# Swap Problems for a Nanobody Against a Pseudomonas protegens Phage Tail Protein

Target, a phage tail protein from Pseudomonas protegens: MADRYYLEVAEDSRVLFRFDNVVNRGSIPDSAKPVSPEVFAKTLERREGVPYLLEDGSIEFKLLSGMTPDERQARMERAWRDNELLRTGGLRDRHRDEAEIGIASTLSDDQYSELLGYIQALRAWPQSEYFPLIEHRPAPPFWLAEQTQ

Starting nanobody, numbered sequentially along the chain shown: QVQLQESGGGLVQAGGSLTLSCAVSGLISGILNVGWFRQAPGKEREFVAAILWDGDRTYYTDSVKGRFTISRDNAKNTVFLQMNSLKPEDTAVYYCAAGELGSYNGLYDPDSYDYWGQGTQVTVSS

The predicted pose of the binder on its target:
């Protein structure tokens, strides 16, 4: 496996699926294109519209015809939620690896439990009656917010 | 929002067949794909198959290739999972799920799917 990050794109270059070869749970389709970490991260930015992979290898966000302002706001909020799931997923995976090989955990048991609760709240966020109102986002554990200061 | 409702689960003997249905309703214009996941007792949800909402591309986990077929009826906004040559290890609760355009779209990752059905039990006896 030569590359870590891949994008599957439509015929018009719209990004359909993202693959991270380190954490991917299935075979990467032969049609998926390898991309740099910078390009992959660009597709996850909280932007209006949907990402397209241009011929020069860059990402452009374009609004789809007929997309309402409410739909655009919801997609931006899903992008935020998706970035949070990636960040917290990395912390969860580290904890599981540490436990499996029997070394000292970076997170305490209480911190890990709080992390899993936050992850679950993030998963449920798009189904909340308050979605996509930013002021009602799931709150991260305080130790996680302090860490990102 | 989008609602998903599965149907078609049940008890079947090994080697038998079932067809699952997933009715999709609500604000469907922004859906990228519909997929099926399954969860056996004590296990995490795992990807089974997916189909693009606006195209013919299909995706399958290796253990079901050649046995399962995913399809879509645009007129009824319904996605089907035809399950043939069923094995006891296919026993699980099956969920349909939908991902939206512009979200993080990890095809195999349950966290990438924004809407979920309630699940339907499939039990394959020996």
């Amino acid at each position: 496996m030569a590359d870590r990050y891949y994008l599957e794109v439509a015929e018009d270059s719209r990004v359909l699926f993202r693959f991270d070869n380190v954490v991917n749970r299935g075979s990467i389709p032969d049609s998926a294109k390898p991309v740099s970490p910078e390009v992959f991260a660009k597709t996850l930015e909280r932007r209006e519209g949907v990402p397209y992979l241009l011929e020069d290898g860059s990402i452009e966000f374009k609004l789809l015809s007929g997309m309402t302002p409410d739909e655009r706001q919801a997609r931006m909020e899903r992008a935020w939620r998706d970035n949070e799931l990636l960040r917290t997923g990395g912390l969860r995976d580290r904890h599981r690896d540490e436990a499996e090989i029997g070394i000292a955990s970076t997170l305490s048991d209480d911190q890990y439990s709080e992390l899993l609760g936050y992850i679950q709240a993030l998963r449920a966020w798009p189904q909340s009656e308050y979605f996509p109102l930013i002021e009602h986002r799931p709150a991260p554990p305080f130790w996680l917010a302090e860490q990102t200061q | 929002q989008v609602q998903l409702q599965e149907s078609g689960g049940g008890l079947v003997q090994a080697g038998g067949s079932l067809t699952l249905s997933c009715a999709v309703s609500g604000l469907i214009s922004g859906i990228l794909n519909v997929g099926w996941f399954r969860q056996a007792p004590g296990k995490e949800r795992e990807f089974v198959a997916a189909i693009l909402w606006d195209g013919d591309r299909t995706y399958y986990t290796d253990s079901v290739k050649g046995r399962f077929t995913i399809s879509r009826d645009n007129a009824k906004n319904t996605v089907f999972l035809q399950m043939n040559s069923l094995k006891p290890e296919d026993t699980a609760v099956y969920y349909c799920a939908a991902g939206e355009l512009g979200s993080y779209n990890g095809l195999y990752d349950p966290d990438s799917y924004d809407y979920w059905g309630q699940g339907t039990q499939v039990t394959v006896s020996s």

Structures and binding effects in this document are computed inferences, not laboratory observations.

## Trial 1: G to Y at position 106, D to N at position 109, S to F at position 112

Problem: The template is the starting nanobody. All three swaps fall in CDR3, its third variable loop. Weaker or stronger: the binder with Y106, N109 and F112?

Solution: Stronger, by prediction. G106 only grazes the target's R18, while Y106 packs against target R18, F40 and L86. S112 has no steady contact, while F112 lies against target D82, L85 and L86. Position 109 makes no steady contact before or after. The likely reason is that two aromatic rings cover greasy target surface that G and S leave bare, though the trial does not separate the swaps. All three carry forward into the template.

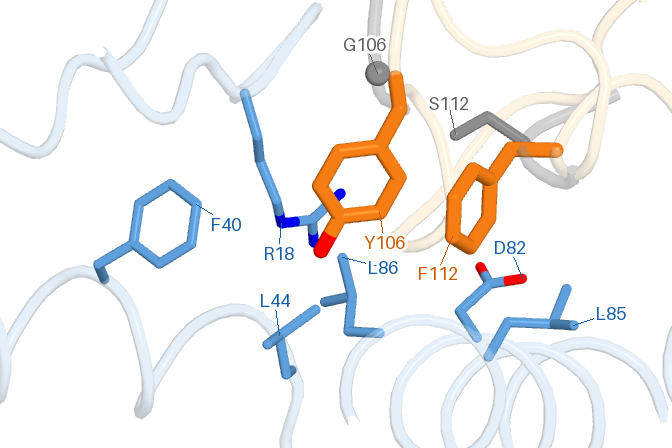
Binder swaps G106Y and S112F near target residues R18, F40, L44, D82, L85 and L86, with the old side chains gray, the new ones orange and the target's residues blue. These views use one predicted model apiece and draw its polar contacts as dashes; the discussion ignores those that don't recur across predictions.

## Trial 2: N to S at position 33

Problem: Position 33 is in CDR1, the first variable loop. What happens to binding of the target when the binder carries S33?

Solution: Binding probably stays level. N33 packs on the target's F17, and the smaller S33 only grazes it. Elsewhere, the binder's L101 picks up packing on target R14, which may offset the loss. The contact from N33 seems to be worth little by itself. The template keeps N33.

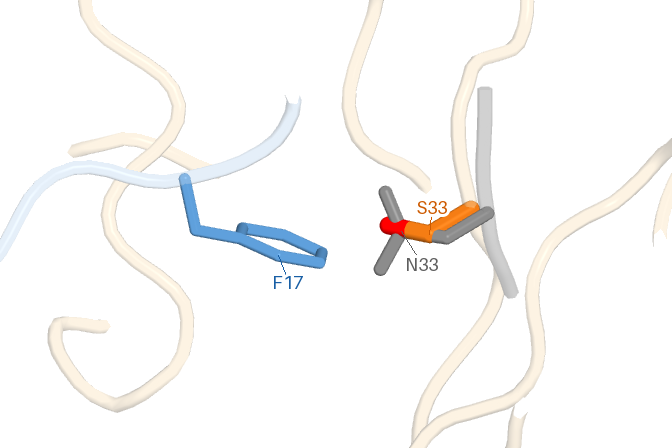
Binder swap N33S beside target residue F17.

## Trial 3: Y to G at position 59, L to E at position 101, Y to H at position 104

Problem: Position 59 is in CDR2, the second variable loop, and the other two are in CDR3. Is the trio G59, E101 and H104 likely to make the binder stickier toward the target?

Solution: No, likely much less sticky. Y59 hydrogen-bonds to target E8 and packs on E8, F17 and P29; G59, with no side chain, makes no steady contact. The binder's R57 also loses its hydrogen bond to the backbone of target V9. There are gains: E101 forms a salt bridge with target R14, and H104 packs on L44 and hydrogen-bonds to N83. They evidently don't compensate, perhaps because the Y59 ring is gone, but the swaps are not tested apart. The template is unchanged.

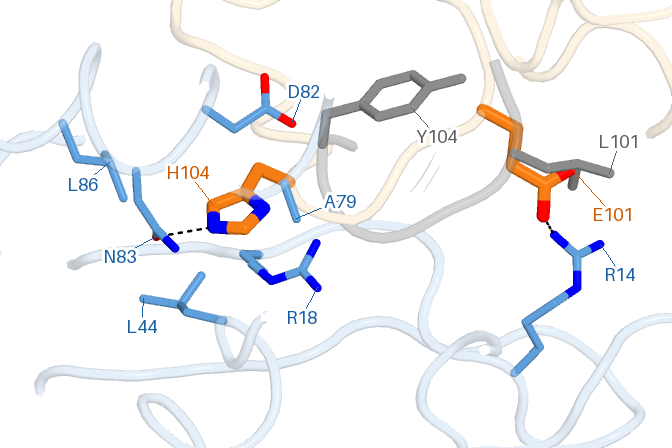
Binder swaps L101E and Y104H near target residues R14, R18, L44, A79, D82, N83 and L86.

## Trial 4: R to K at position 57, Y to W at position 59, L to M at position 107

Problem: The first two positions are in CDR2 and the third is in CDR3. Weaker or stronger: the binder with K57, W59 and M107?

Solution: Neither, by prediction. K57 keeps the salt bridge with target E8 but gives up the hydrogen bond to the backbone of V9. W59 still packs on target E8, F17 and P29, without the hydrogen bond to E8. M107 stays packed on F17 and F19. Each swap preserves the broad character of its side chain, whether positive, aromatic or greasy, which plausibly explains the tie. The template keeps R57, Y59 and L107.

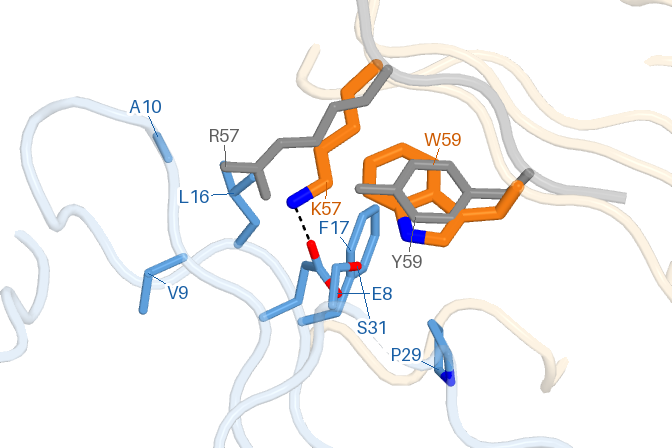
Binder swaps R57K and Y59W near target residues E8, V9, A10, L16, F17, P29 and S31.

## Trial 5: S to L at position 103, Y to K at position 106

Problem: Both positions are in CDR3. What happens to binding of the target when the binder carries L103 and K106?

Solution: Binding probably deteriorates badly. In the template, the backbone of S103 hydrogen-bonds to target R18, and Y106 packs on R18, F40 and L86. The variant's placement on the target is too uncertain to read new contacts. One plausible factor is that K106 trades an aromatic ring for a positive charge near R18, which is also positive. L103 may contribute too. Neither swap carries forward.

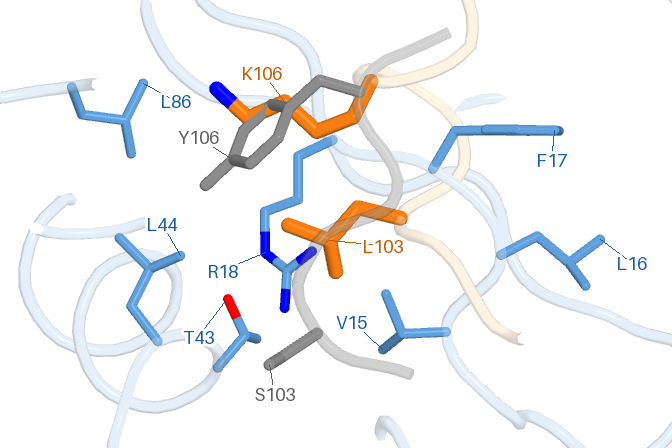
Binder swaps S103L and Y106K, laid onto the earlier design's pose, near target residues V15, L16, F17, R18, T43, L44 and L86.

## Trial 6: S to L at position 103, N to K at position 105, F to W at position 112

Problem: Again, every position is in CDR3. Is the combination of L103, K105 and W112 likely to make the binder stickier toward the target?

Solution: No, likely far less sticky. L103 packs on target A79, but the S103 backbone hydrogen bond to R18 is gone. K105 loses packing on F17, keeps its backbone pairing with R18 and gains a salt bridge with D82. W112 touches the same D82, L85 and L86 as F112. The contacts lost look too modest to explain so large a drop, and the trial does not show which swap is to blame. The template stays as it is.

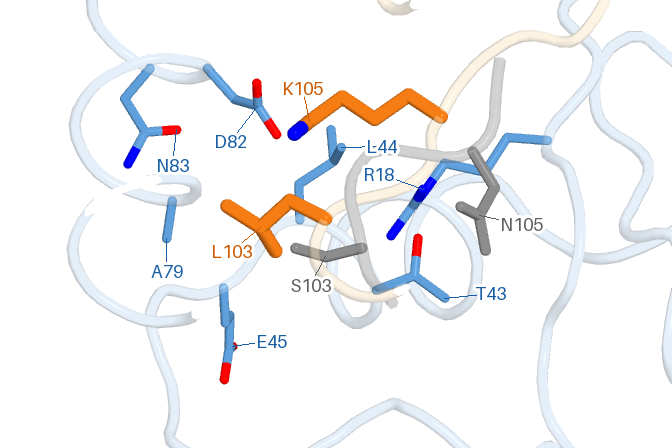
Binder swaps S103L and N105K near target residues R18, T43, L44, E45, A79, D82 and N83.

## Trial 7: Y to F at position 104, Y to V at position 106

Problem: Two CDR3 tyrosines change. Weaker or stronger: the binder with F104 and V106?

Solution: Weaker, by prediction. F104 holds on well: it packs on target R18, L44 and D82, and its backbone still hydrogen-bonds to D82. V106 only grazes R18 and loses F40 and L86. The likely weak point is V106, which is greasy but much smaller than Y, though F104 also lacks a hydroxyl and the two are not separated. Both tyrosines remain in the template.

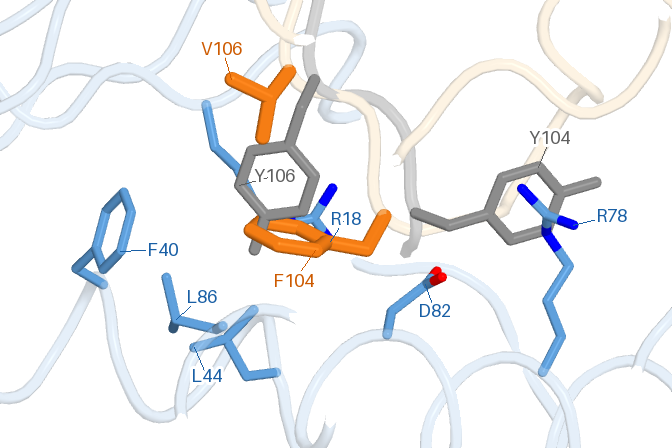
Binder swaps Y104F and Y106V near target residues R18, F40, L44, R78, D82 and L86.

## Trial 8: F to D at position 112

Problem: One CDR3 residue changes. What happens to binding of the target when the binder carries D112?

Solution: Binding probably deteriorates. F112 packs on target D82, L85 and L86. D112 loses that packing and sits close to D82, so two negative charges face each other, a likely source of repulsion. Nearby, the binder's N105 loses its packing on F17, and Y106 loses L86. As the only swap, D112 accounts for the predicted loss. F112 stays.

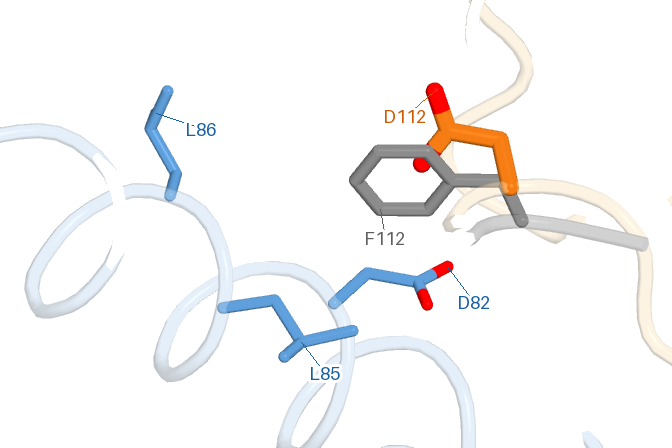
Binder swap F112D near target residues D82, L85 and L86.

## Trial 9: R to V at position 57, Y to F at position 59, Y to I at position 106

Problem: Two CDR2 positions and one in CDR3 change. Is the set V57, F59 and I106 likely to make the binder stickier toward the target?

Solution: No, likely much less sticky. In the template, R57 forms a salt bridge with target E8 and hydrogen-bonds to the backbone of V9, Y59 also hydrogen-bonds to E8, and Y106 packs on R18, F40 and L86. The modelled variant does not settle reliably, so its own contacts can't be read. V57 cannot carry the charge that pairs with E8, which probably hurts, but the shares of the three swaps are unknown. None is kept.

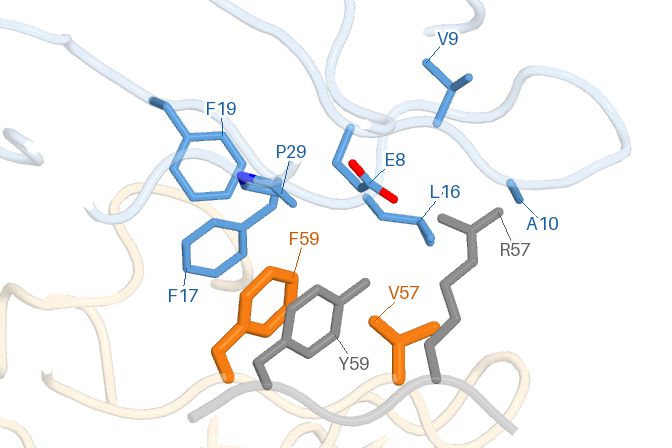
Binder swaps R57V and Y59F near target residues E8, V9, A10, L16, F17, F19 and P29.

## Trial 10: E to D at position 100, S to N at position 103, Y to H at position 108

Problem: All three swaps are in CDR3. Weaker or stronger: the binder with D100, N103 and H108?

Solution: Much weaker, by prediction. E100 forms a salt bridge with target R78, and the S103 backbone hydrogen-bonds to R18. Y108 packs on F19, N24, R25, G26 and S27, and hydrogen-bonds to the backbone of S27. No dependable position emerges for the variant. H108 is smaller and more polar than Y108, so it may cover that broad patch less well, but the blame can't be assigned. The template is unchanged.

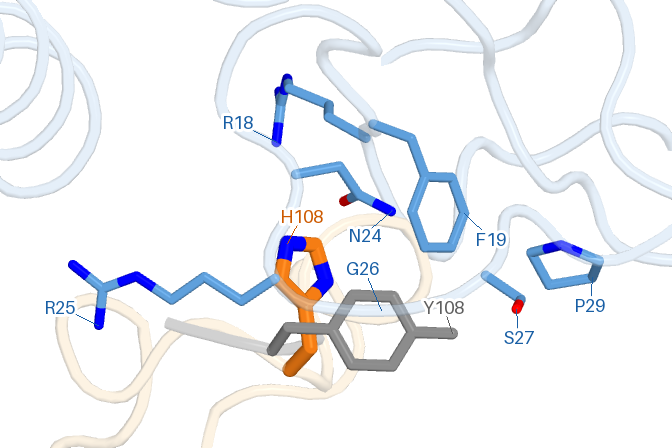
Binder swap Y108H, laid onto the earlier design's pose, near target residues R18, F19, N24, R25, G26, S27 and P29.

## Trial 11: F to W at position 112

Problem: Position 112 in CDR3 is tested alone, one aromatic ring for another. What happens to binding of the target when the binder carries W112?

Solution: Binding probably deteriorates. W112 still packs on target D82 and L85 but loses L86. The larger ring system may simply fit this spot less well than F112. The template keeps F112.

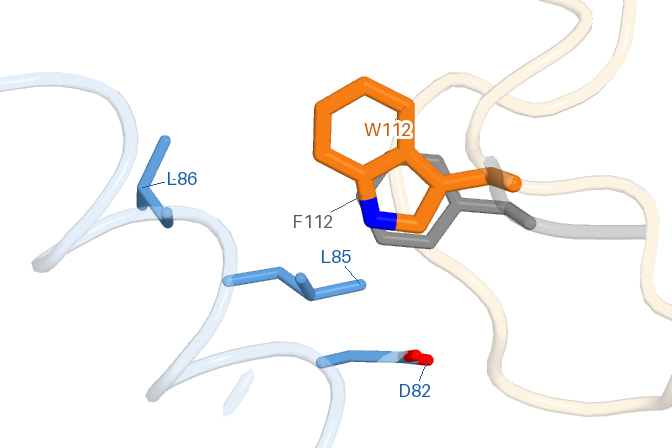
Binder swap F112W near target residues D82, L85 and L86.

## Trial 12: N to S at position 105

Problem: One small polar CDR3 residue replaces another. Is S105 likely to make the binder stickier toward the target?

Solution: Yes, likely stickier. S105 keeps the packing on target F17 and the backbone pairing with R18, and its side chain adds a hydrogen bond to the backbone of L16. A compact polar side chain seems to suit this spot. With nothing else altered, the predicted gain belongs to S105, which joins the template.

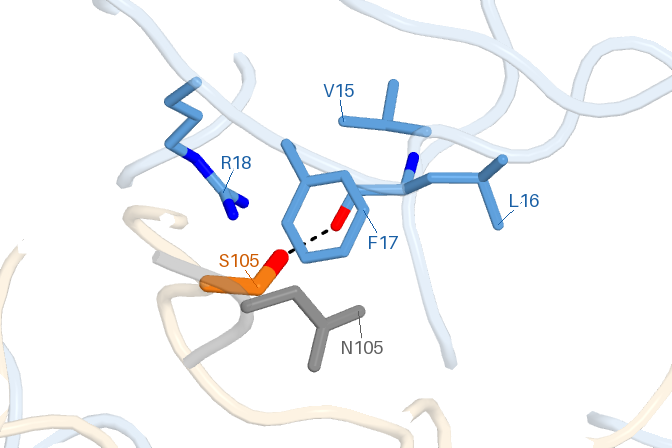
Binder swap N105S near target residues V15, L16, F17 and R18.

## Trial 13: G to D at position 30, G to L at position 102

Problem: The first position is in CDR1, the second in CDR3. Weaker or stronger: the binder with D30 and L102?

Solution: Stronger, by prediction. G102 only grazes target V50 and R75; L102 packs on M67 and R75, and its backbone hydrogen-bonds to R75. Position 30 has no steady contact before or after. Nearby, the binder's S103 gains a hydrogen bond to R78, and Y104 gains packing on R18 and A79. Greasy L102 against greasy M67 is the likeliest source of the gain, though D30 isn't ruled out. Both swaps carry forward.

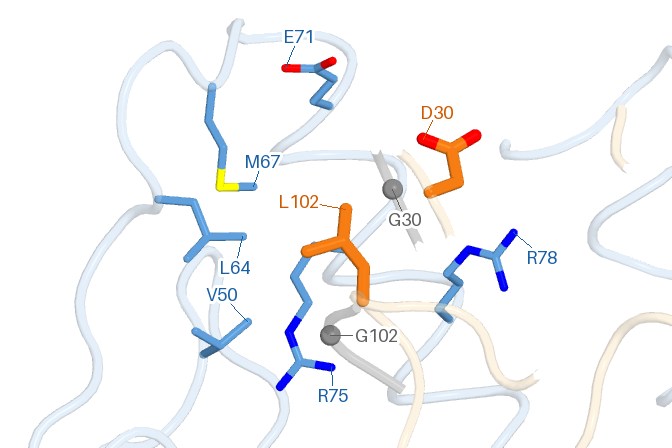
Binder swaps G30D and G102L near target residues V50, L64, M67, E71, R75 and R78.

## Trial 14: Y to I at position 104, D to E at position 111, Y to Q at position 115

Problem: Three CDR3 positions change. What happens to binding of the target when the binder carries I104, E111 and Q115?

Solution: Binding probably deteriorates sharply. Y104 packs on target R18, L44, A79, D82, N83 and L86, with hydrogen bonds to L44, D82 and N83. D111 forms salt bridges with R92 and R123, while Y115 makes only glancing contact. The variant's pose is unreliable. I104 has neither ring nor hydroxyl, a plausible cause, but the swaps come together. The template stands.

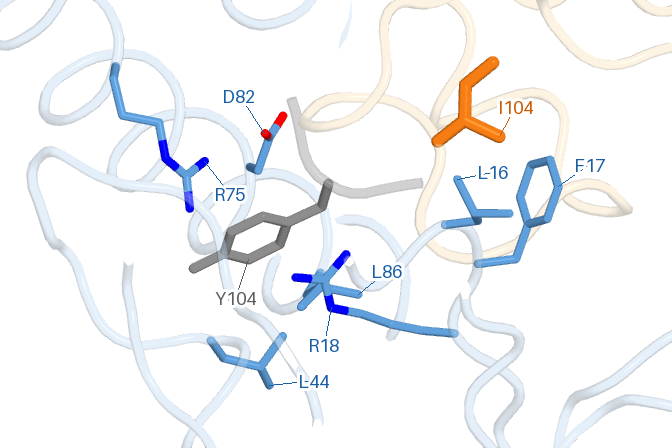
Binder swap Y104I, laid onto the earlier design's pose, near target residues L16, F17, R18, L44, R75, D82 and L86.

## Trial 15: L to I at position 52, R to D at position 57, L to E at position 102

Problem: Two CDR2 positions and one in CDR3 change. Is the trio I52, D57 and E102 likely to make the binder stickier toward the target?

Solution: No, likely far less sticky. L52 packs on target L16 and F17, R57 pairs with E8, and L102 packs on M67 and R75. The variant has no trustworthy pose. D57 would put a negative charge where R57 meets negative E8, a probable penalty, though its share is not isolated. None of the three is kept.

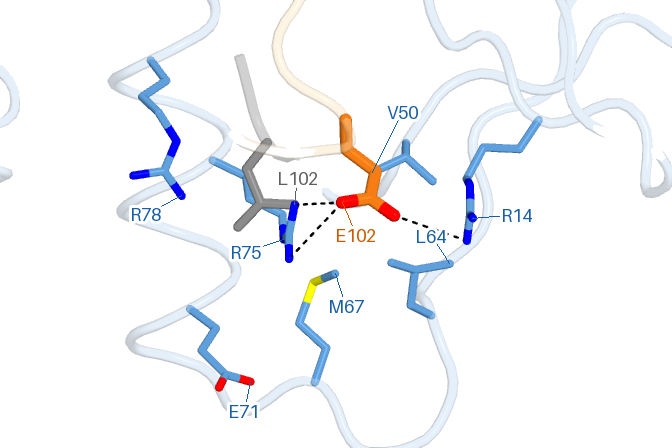
Binder swap L102E near target residues R14, V50, L64, M67, E71, R75 and R78.

## The best design

The best design is the template left by trial 13. It carries D30, L102, S105, Y106, N109 and F112, and is predicted to bind far more strongly than the starting nanobody.

Final sequence: QVQLQESGGGLVQAGGSLTLSCAVSGLISDILNVGWFRQAPGKEREFVAAILWDGDRTYYTDSVKGRFTISRDNAKNTVFLQMNSLKPEDTAVYYCAAGELLSYSYLYNPDFYDYWGQGTQVTVSS

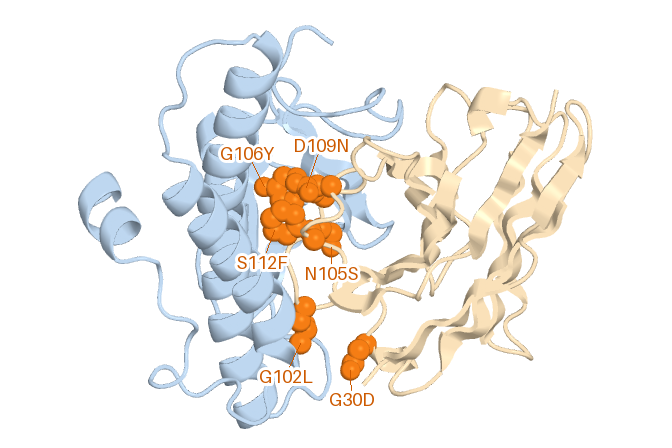
The whole final complex, with the target pale blue, the binder pale orange and the side chains that differ from the start shown as orange spheres.

## What this target wants from a binder

The firmest lessons come from swaps made alone. At position 112 the predictions favor F, which covers target D82, L85 and L86; both D and W are predicted to be worse. At position 105 they favor S over N. Position 33 tolerates N or S.

Other lessons rest on combined swaps and are less certain. Position 106 appears to want a tyrosine against R18, F40 and L86, since every set with K, V or I there is predicted to lose. Position 104 likewise favors Y over H, F or I. Position 102 seems to want a greasy L near M67.

In CDR2, position 57 favors a positive side chain facing E8: K is tolerated in its set, while sets with V or D do far worse. Position 59 favors a large aromatic. W holds level in its set, but the sets with G or F fail alongside other changes.

Avoid negative charge near E8 and D82, and be wary of replacing S103, since every set that does so is predicted to fare far worse.